# Design review: a minibinder against a VCBS repeat-containing protein

The target was a VCBS repeat-containing protein from Adineta steineri, or possibly one domain of it.

Target sequence: MNYSVGDTPISATLNDFNNDNNLDLIVTNFLSASLSLFLGNADGSFSTMKNYILGGSPYAIVALDFNNDANLDLIVTNYFENTFKSLVGYGDGTFKMNIDRQTGIDPTSIVIGDFNNDKMVDVATTNTLSNNIGVKLNLCTI

Starting binder, 64 residues: SREKLIEKLAKAMFKKYLEKLRRFYKRHKKRKISEEEAYETLYRRAKLYVDNGLYDEVFNNLLQ

This is the structural model for those sequences.
Amino acid sequence: MNYSVGDTPISATLNDFNNDNNLDLIVTNFLSASLSLFLGNADGSFSTMKNYILGGSPYAIVALDFNNDANLDLIVTNYFENTFKSLVGYGDGTFKMNIDRQTGIDPTSIVIGDFNNDKMVDVATTNTLSNNIGVKLNLCTI
Amino acid sequence: SREKLIEKLAKAMFKKYLEKLRRFYKRHKKRKISEEEAYETLYRRAKLYVDNGLYDEVFNNLLQ
């Protein structure tokens, strides 16, 4: 079964974004500058899509709880702008946008973790045209 | 006017992002995009930004 999304979907992440114990799907739509959220049902189907206009050029996406509030949050790279944007989850499938942060050129992949063992979430992007990775330490203080 | 804002933003985006859009099309759509199609694509994106109240944010980012 196919579900409609925005223009030019590139990447997706699967997790429980509204805390209902069903996996939900978020898709980046590059040319429509949006995210498509599908709330999951227990049978593997998805409810009606909700569209979030972000601005930017959403490419790669990852999900984690980066502010330690037990709600999943998002980090999305912006291909045109050479940035990533963090979005803080409210736990009900809605998000608050934060300030964009700089990357190298053409950020096409993103990973997250605690790179320096300080218990704070850190971010790395692959910057395809500049042939490097960008690392931003301490995205959020616990 | 709204149309003038859309055109101004579209031209700025075209100037800055044409080569990035070409790389994107080659990578993801496996074809070359013409300059005419690239401008039309970026015009639609500019219209989306203006219609959603995002002109100032996007245009200021283009100046960087």

Every structure and binding outcome described here was computationally predicted, and none was measured.

## Trial 1: L21W/R23H/E57Q

L21W/R23H/E57Q scored below the starting sequence, which remained the working design. In binder helix 1, L21 had rested against target F80, while R23 had formed a salt bridge with target D106 and leaned on target L129. Binder E57, in helix 3, had only grazed target K85. The variant could not be placed reliably, so crowding by tryptophan and loss of arginine's charge were only possible explanations.

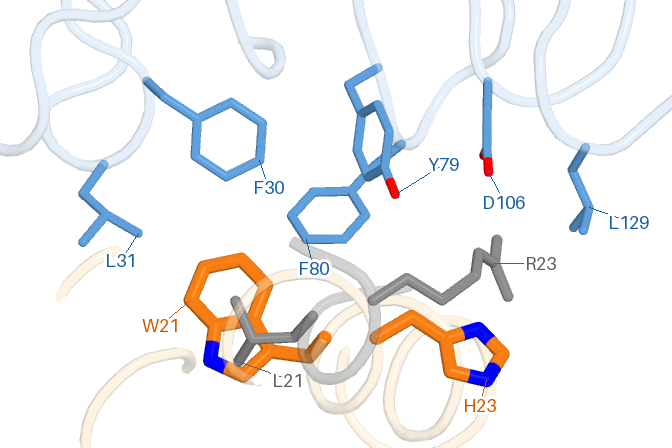
L21W and R23H near target F30, F80, D106 and L129, with old side chains in gray, new ones in orange and target residues in blue. Dashes in these pictures mark polar contacts in a single prediction; the text follows the consensus of the predictions, so the two can differ.

## Trial 2: Y25F/K29L/E37A

With Y25F/K29L/E37A, predicted binding was reduced. Binder K29 had hydrogen-bonded to target T8, which a leucine side chain cannot do. Binder Y25 had brushed target L31, and binder E37 had made no lasting contact. No trustworthy complex emerged, and the cost could not be assigned to any one substitution.

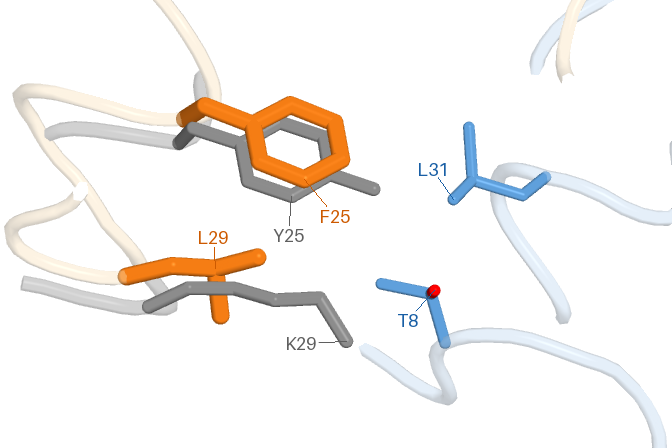
K29L and Y25F with target T8 and L31.

## Trial 3: Y17A

Y17A was inferior to the working design by the score. The helix 1 tyrosine had lain against target F80, and the variant's binding position was uncertain. Alanine was probably too small to cover that hydrophobic ring.

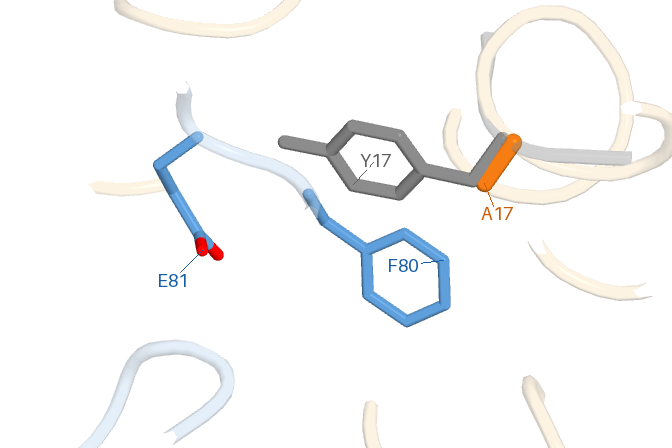
Y17A with target F80 and E81.

## Trial 4: R27T

R27T left predicted binding essentially unchanged and was not kept. The helix 1 arginine had only skimmed target Y59 and T128, and threonine made no consistent contact. The hydrogen bond from binder K29 to target T8 also disappeared, suggesting that neither arginine nor that bond contributed much at this stage.

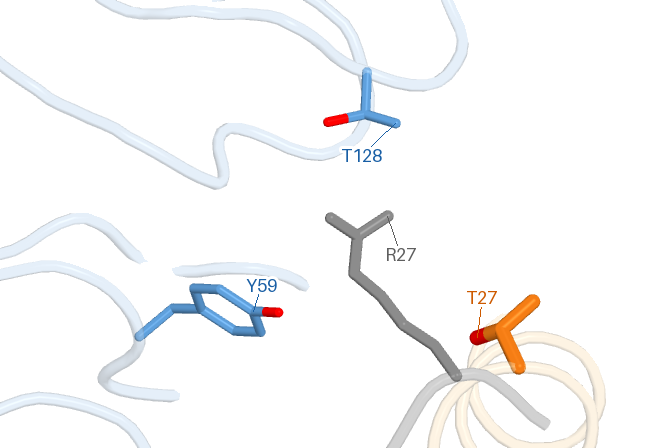
R27T with target Y59 and T128.

## Trial 5: L21P

Predicted binding was reduced by L21P. Leucine had packed against target F80, whereas the variant gave no dependable arrangement. Proline lacks a backbone amide hydrogen and may have distorted helix 1. Together with trial 1, this suggested that position 21 suited a medium-sized, helix-compatible hydrophobic residue.

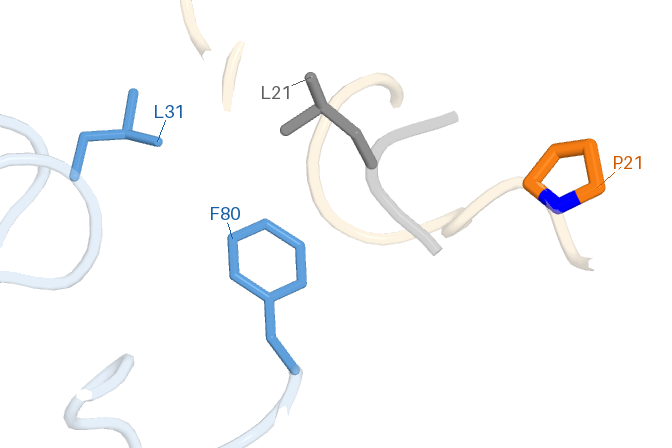
L21P laid onto the earlier design's pose, with target L31 and F80.

## Trial 6: K20Y

The K20Y variant scored below the working design. From helix 1, lysine had hydrogen-bonded to target N82 and the backbones of target Y79 and F80, lain against F80, and paired with the charge of target D106. The variant's placement was unresolved, but a rigid, neutral ring seemed unlikely to reproduce a network built on a flexible chain with a positive tip.

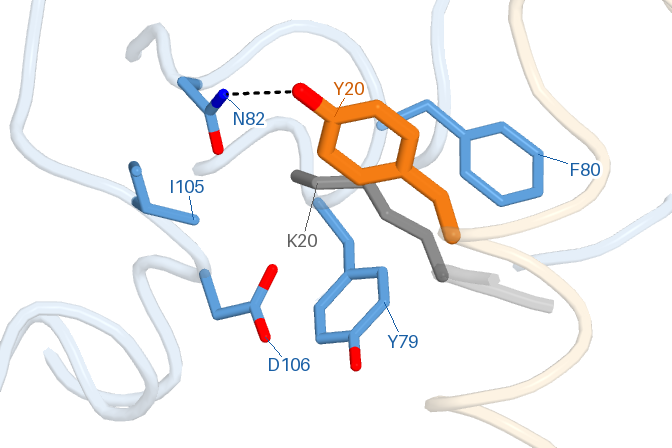
K20Y with target Y79, F80, N82 and D106.

## Trial 7: Y49F

Y49F scored far above the starting sequence and became the working design. In helix 2, phenylalanine retained the packing against target A33 and G55 but gave up tyrosine's hydrogen bond to the target G56 backbone. Bonds from binder K20 to the target F80 backbone and from binder K29 to target T8 also vanished. These losses did not explain the gain. One possibility was that burying the hydroxyl had cost more than its hydrogen bond returned.

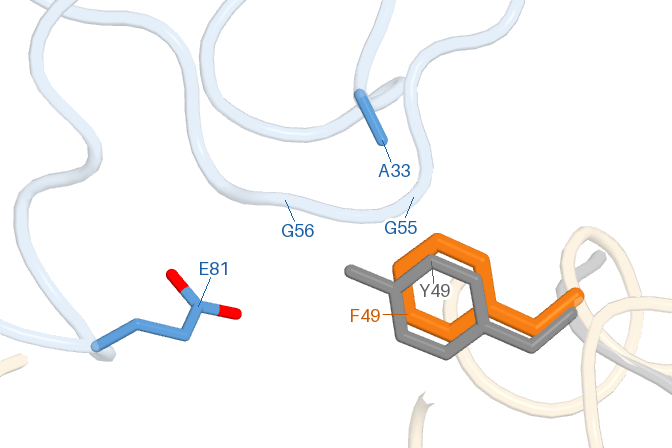
Y49F with target A33, G55 and G56.

## Trial 8: K20L/H28N/F49K

K20L/H28N/F49K greatly reduced predicted binding, and no credible complex was modelled. Leucine could not supply binder K20's polar links to target N82 and D106. Binder H28 had packed against and hydrogen-bonded to target Y59, while F49K put a charge where a ring had covered target A33 and G55. Any of these changes could have contributed.

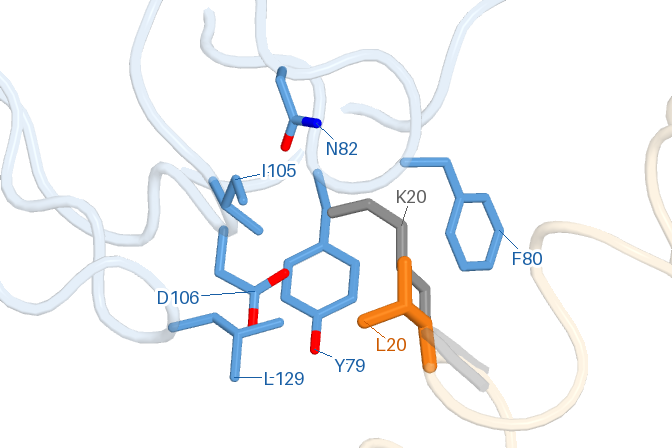
K20L with target Y79, F80, N82 and D106.

## Trial 9: R44Q

R44Q scored about level with the working design and was set aside. The helix 2 arginine had made only glancing contact with target D7, and glutamine had no steady partner, so there was apparently little to lose.

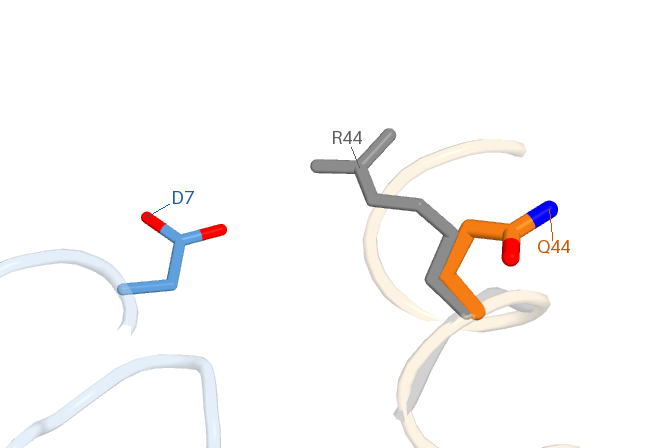
R44Q with target D7.

## Trial 10: R23L/R27Y/L54Q

By the score, R23L/R27Y/L54Q was inferior. Binder L23 lacked arginine's salt bridge to target D106 and only brushed target Y79 and L129. Binder Y27 lost arginine's faint contacts, and binder position 54, in helix 3, stayed marginal near target G55. The missing salt bridge was the likeliest cause, although this trial did not isolate it.

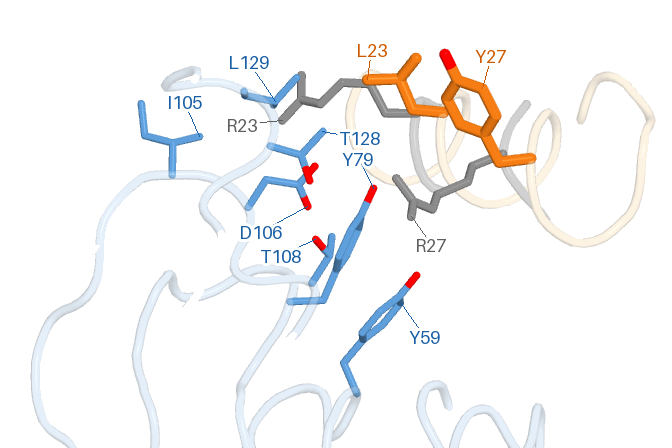
R23L and R27Y with target Y79, D106, T128 and L129.

## Trial 11: Y17M

Y17M scored far below the working design. Methionine still reached target F80, but neighbouring contacts gave way. Binder K20's backbone lost its hydrogen bond to target Y79, binder F24 came off that same residue, and binder L42 came off target F80. A restored bond from K20 to the target F80 backbone did not compensate. As alanine had also been unfavorable, the tyrosine ring probably helped organize the surrounding packing.

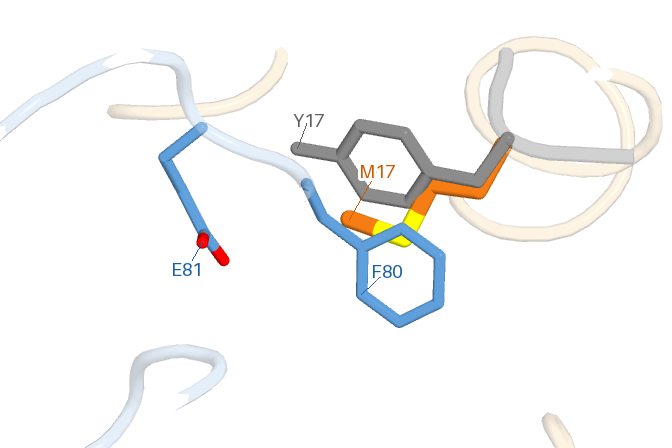
Y17M with target F80 and E81.

## Trial 12: T41A/L48I/N61R

T41A/L48I/N61R improved predicted binding, and all three substitutions joined Y49F in the working design. In binder helix 2, A41 largely withdrew from target L31, while I48 kept leucine's contact with target S32 and added target I53. In helix 3, where asparagine had had no regular partner, R61 hydrogen-bonded to the target G55 backbone and lay against target E81, forming a salt bridge.

Binder R45 also gained a salt bridge to target E81, and binder F24's backbone gained a hydrogen bond to target Y79. Better charge pairing and wider hydrophobic contact were both plausible reasons, but their effects could not be separated.

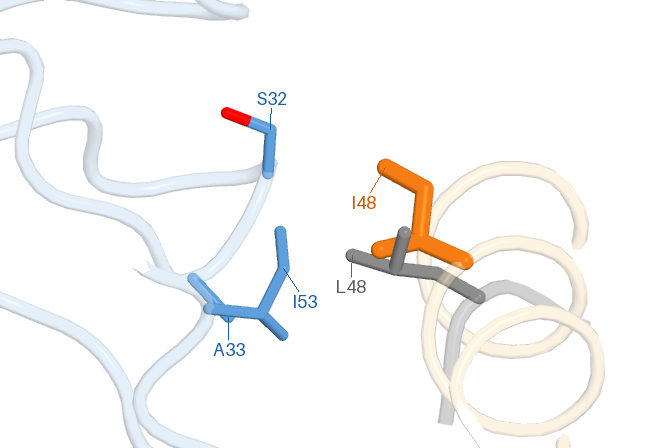
L48I with target S32, A33 and I53.

## Trial 13: L63Q

Predicted binding was about the same with L63Q, which was not adopted. Neither side chain at this helix 3 position engaged the target persistently, consistent with a site outside the interface.

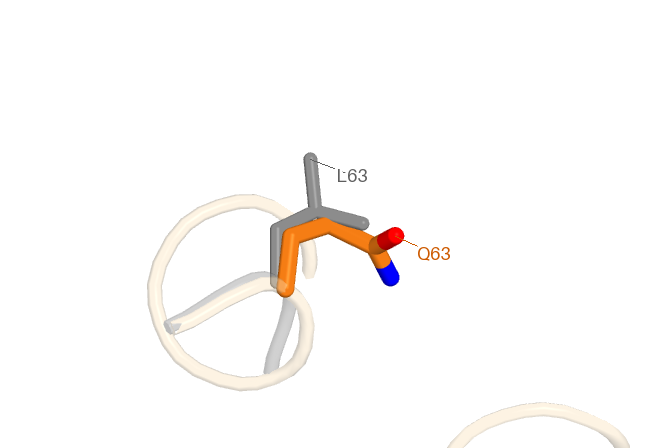
L63Q, with no target residue close enough to be drawn.

## Trial 14: H28Q

H28Q was superior by the score and was carried forward. In helix 1, histidine had packed against and hydrogen-bonded to target Y59, which glutamine scarcely reached. Meanwhile binder R27 gained a salt bridge to target D106. The benefit may have been indirect, with the looser contact letting R27 settle beside the acidic side chain.

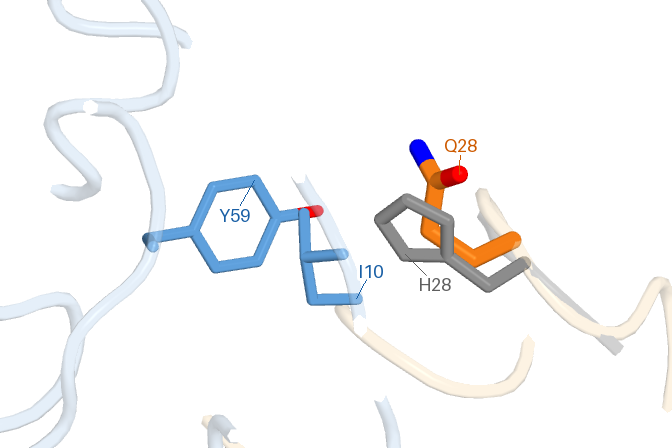
H28Q with target I10 and Y59.

## Trial 15: Y17M

Applied to the updated working design, Y17M reduced predicted binding. Methionine again preserved contact with target F80, but this time binder R61 lost its salt bridge to target E81. Both methionine trials suggested that touching F80 was insufficient, and that tyrosine supported contacts elsewhere.

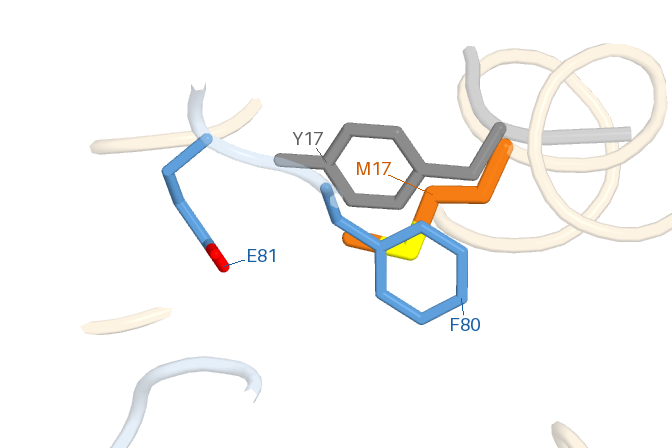
Y17M beside target F80 and E81.

## Trial 16: R44K

R44K made little difference to the score, and arginine stayed. Binder R44 had by then formed a salt bridge with target D7, whereas lysine found no stable contact despite its matching charge. That bridge therefore appeared dispensable.

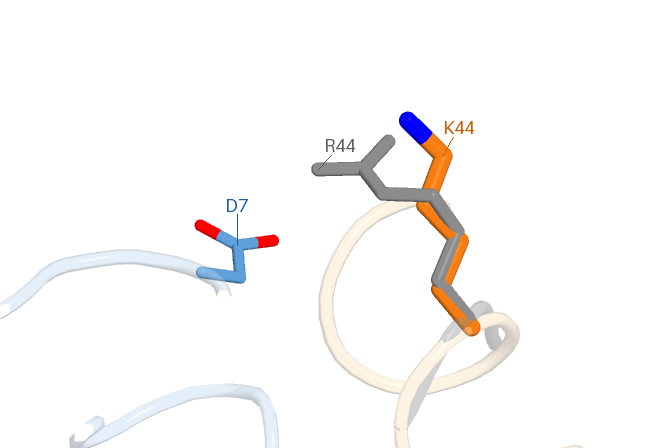
R44K with target D7.

## Trial 17: R23F

R23F scored below the working design. Arginine's salt bridge to target D106 and packing against target L129 gave way to slight contacts with target Y79 and D106. Binder R27 also lost its bridge to D106, and binder F24 its backbone bond to Y79, although binder K20 regained its bond to the target F80 backbone. In line with the histidine and leucine variants, this pointed to a preference for a long, positive side chain at position 23.

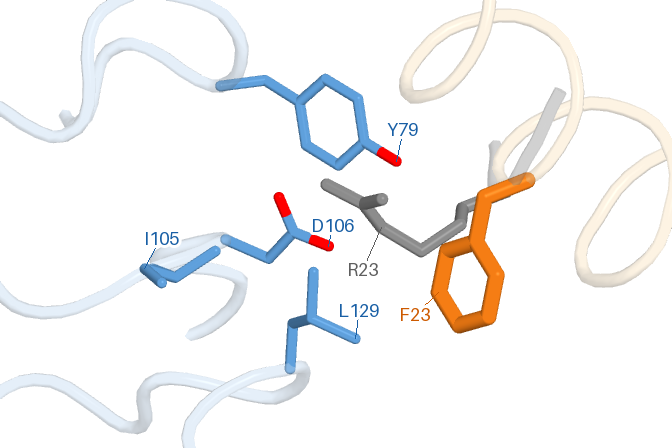
R23F with target Y79, D106 and L129.

## The resulting design and what the target wants

The best design carried H28Q/T41A/L48I/Y49F/N61R. It scored far above the start, and its interface was predicted with confidence.

Final sequence: SREKLIEKLAKAMFKKYLEKLRRFYKRQKKRKISEEEAYEALYRRAKIFVDNGLYDEVFNRLLQ

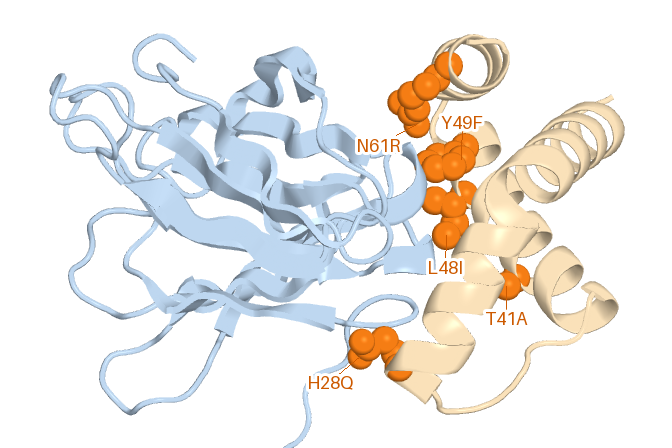
The whole final complex, with the target in pale blue, the binder in pale orange and side chains that differ from the start as orange spheres.

The predictions favored hydrophobic cover for target F80, supplied by binder Y17, L21 and L42, with an aromatic ring at 17. Binder F24 spread across target T8, I10, F30, Y59 and Y79, although neither it nor L42 was varied. Over target A33 and G55, phenylalanine at binder position 49 gave the only large gain, while the neighbouring aliphatic I48 covered target S32 and I53.

They also favored long, positive side chains at two acidic sites: binder K20, R23 and R27 around target D106, and binder R45 and R61 around target E81. Support for the second site was less direct, since R45 was never changed and R61 arrived with other substitutions. Glutamine was preferred to histidine at binder position 28, while positions 44 and 63 tolerated the replacements tried.

The predictions argued against alanine or methionine at binder position 17, proline at 21, and uncharged replacements at 20 or 23. They also argued against preserving every hydrogen bond, since predicted binding improved at both 28 and 49 when one was given up.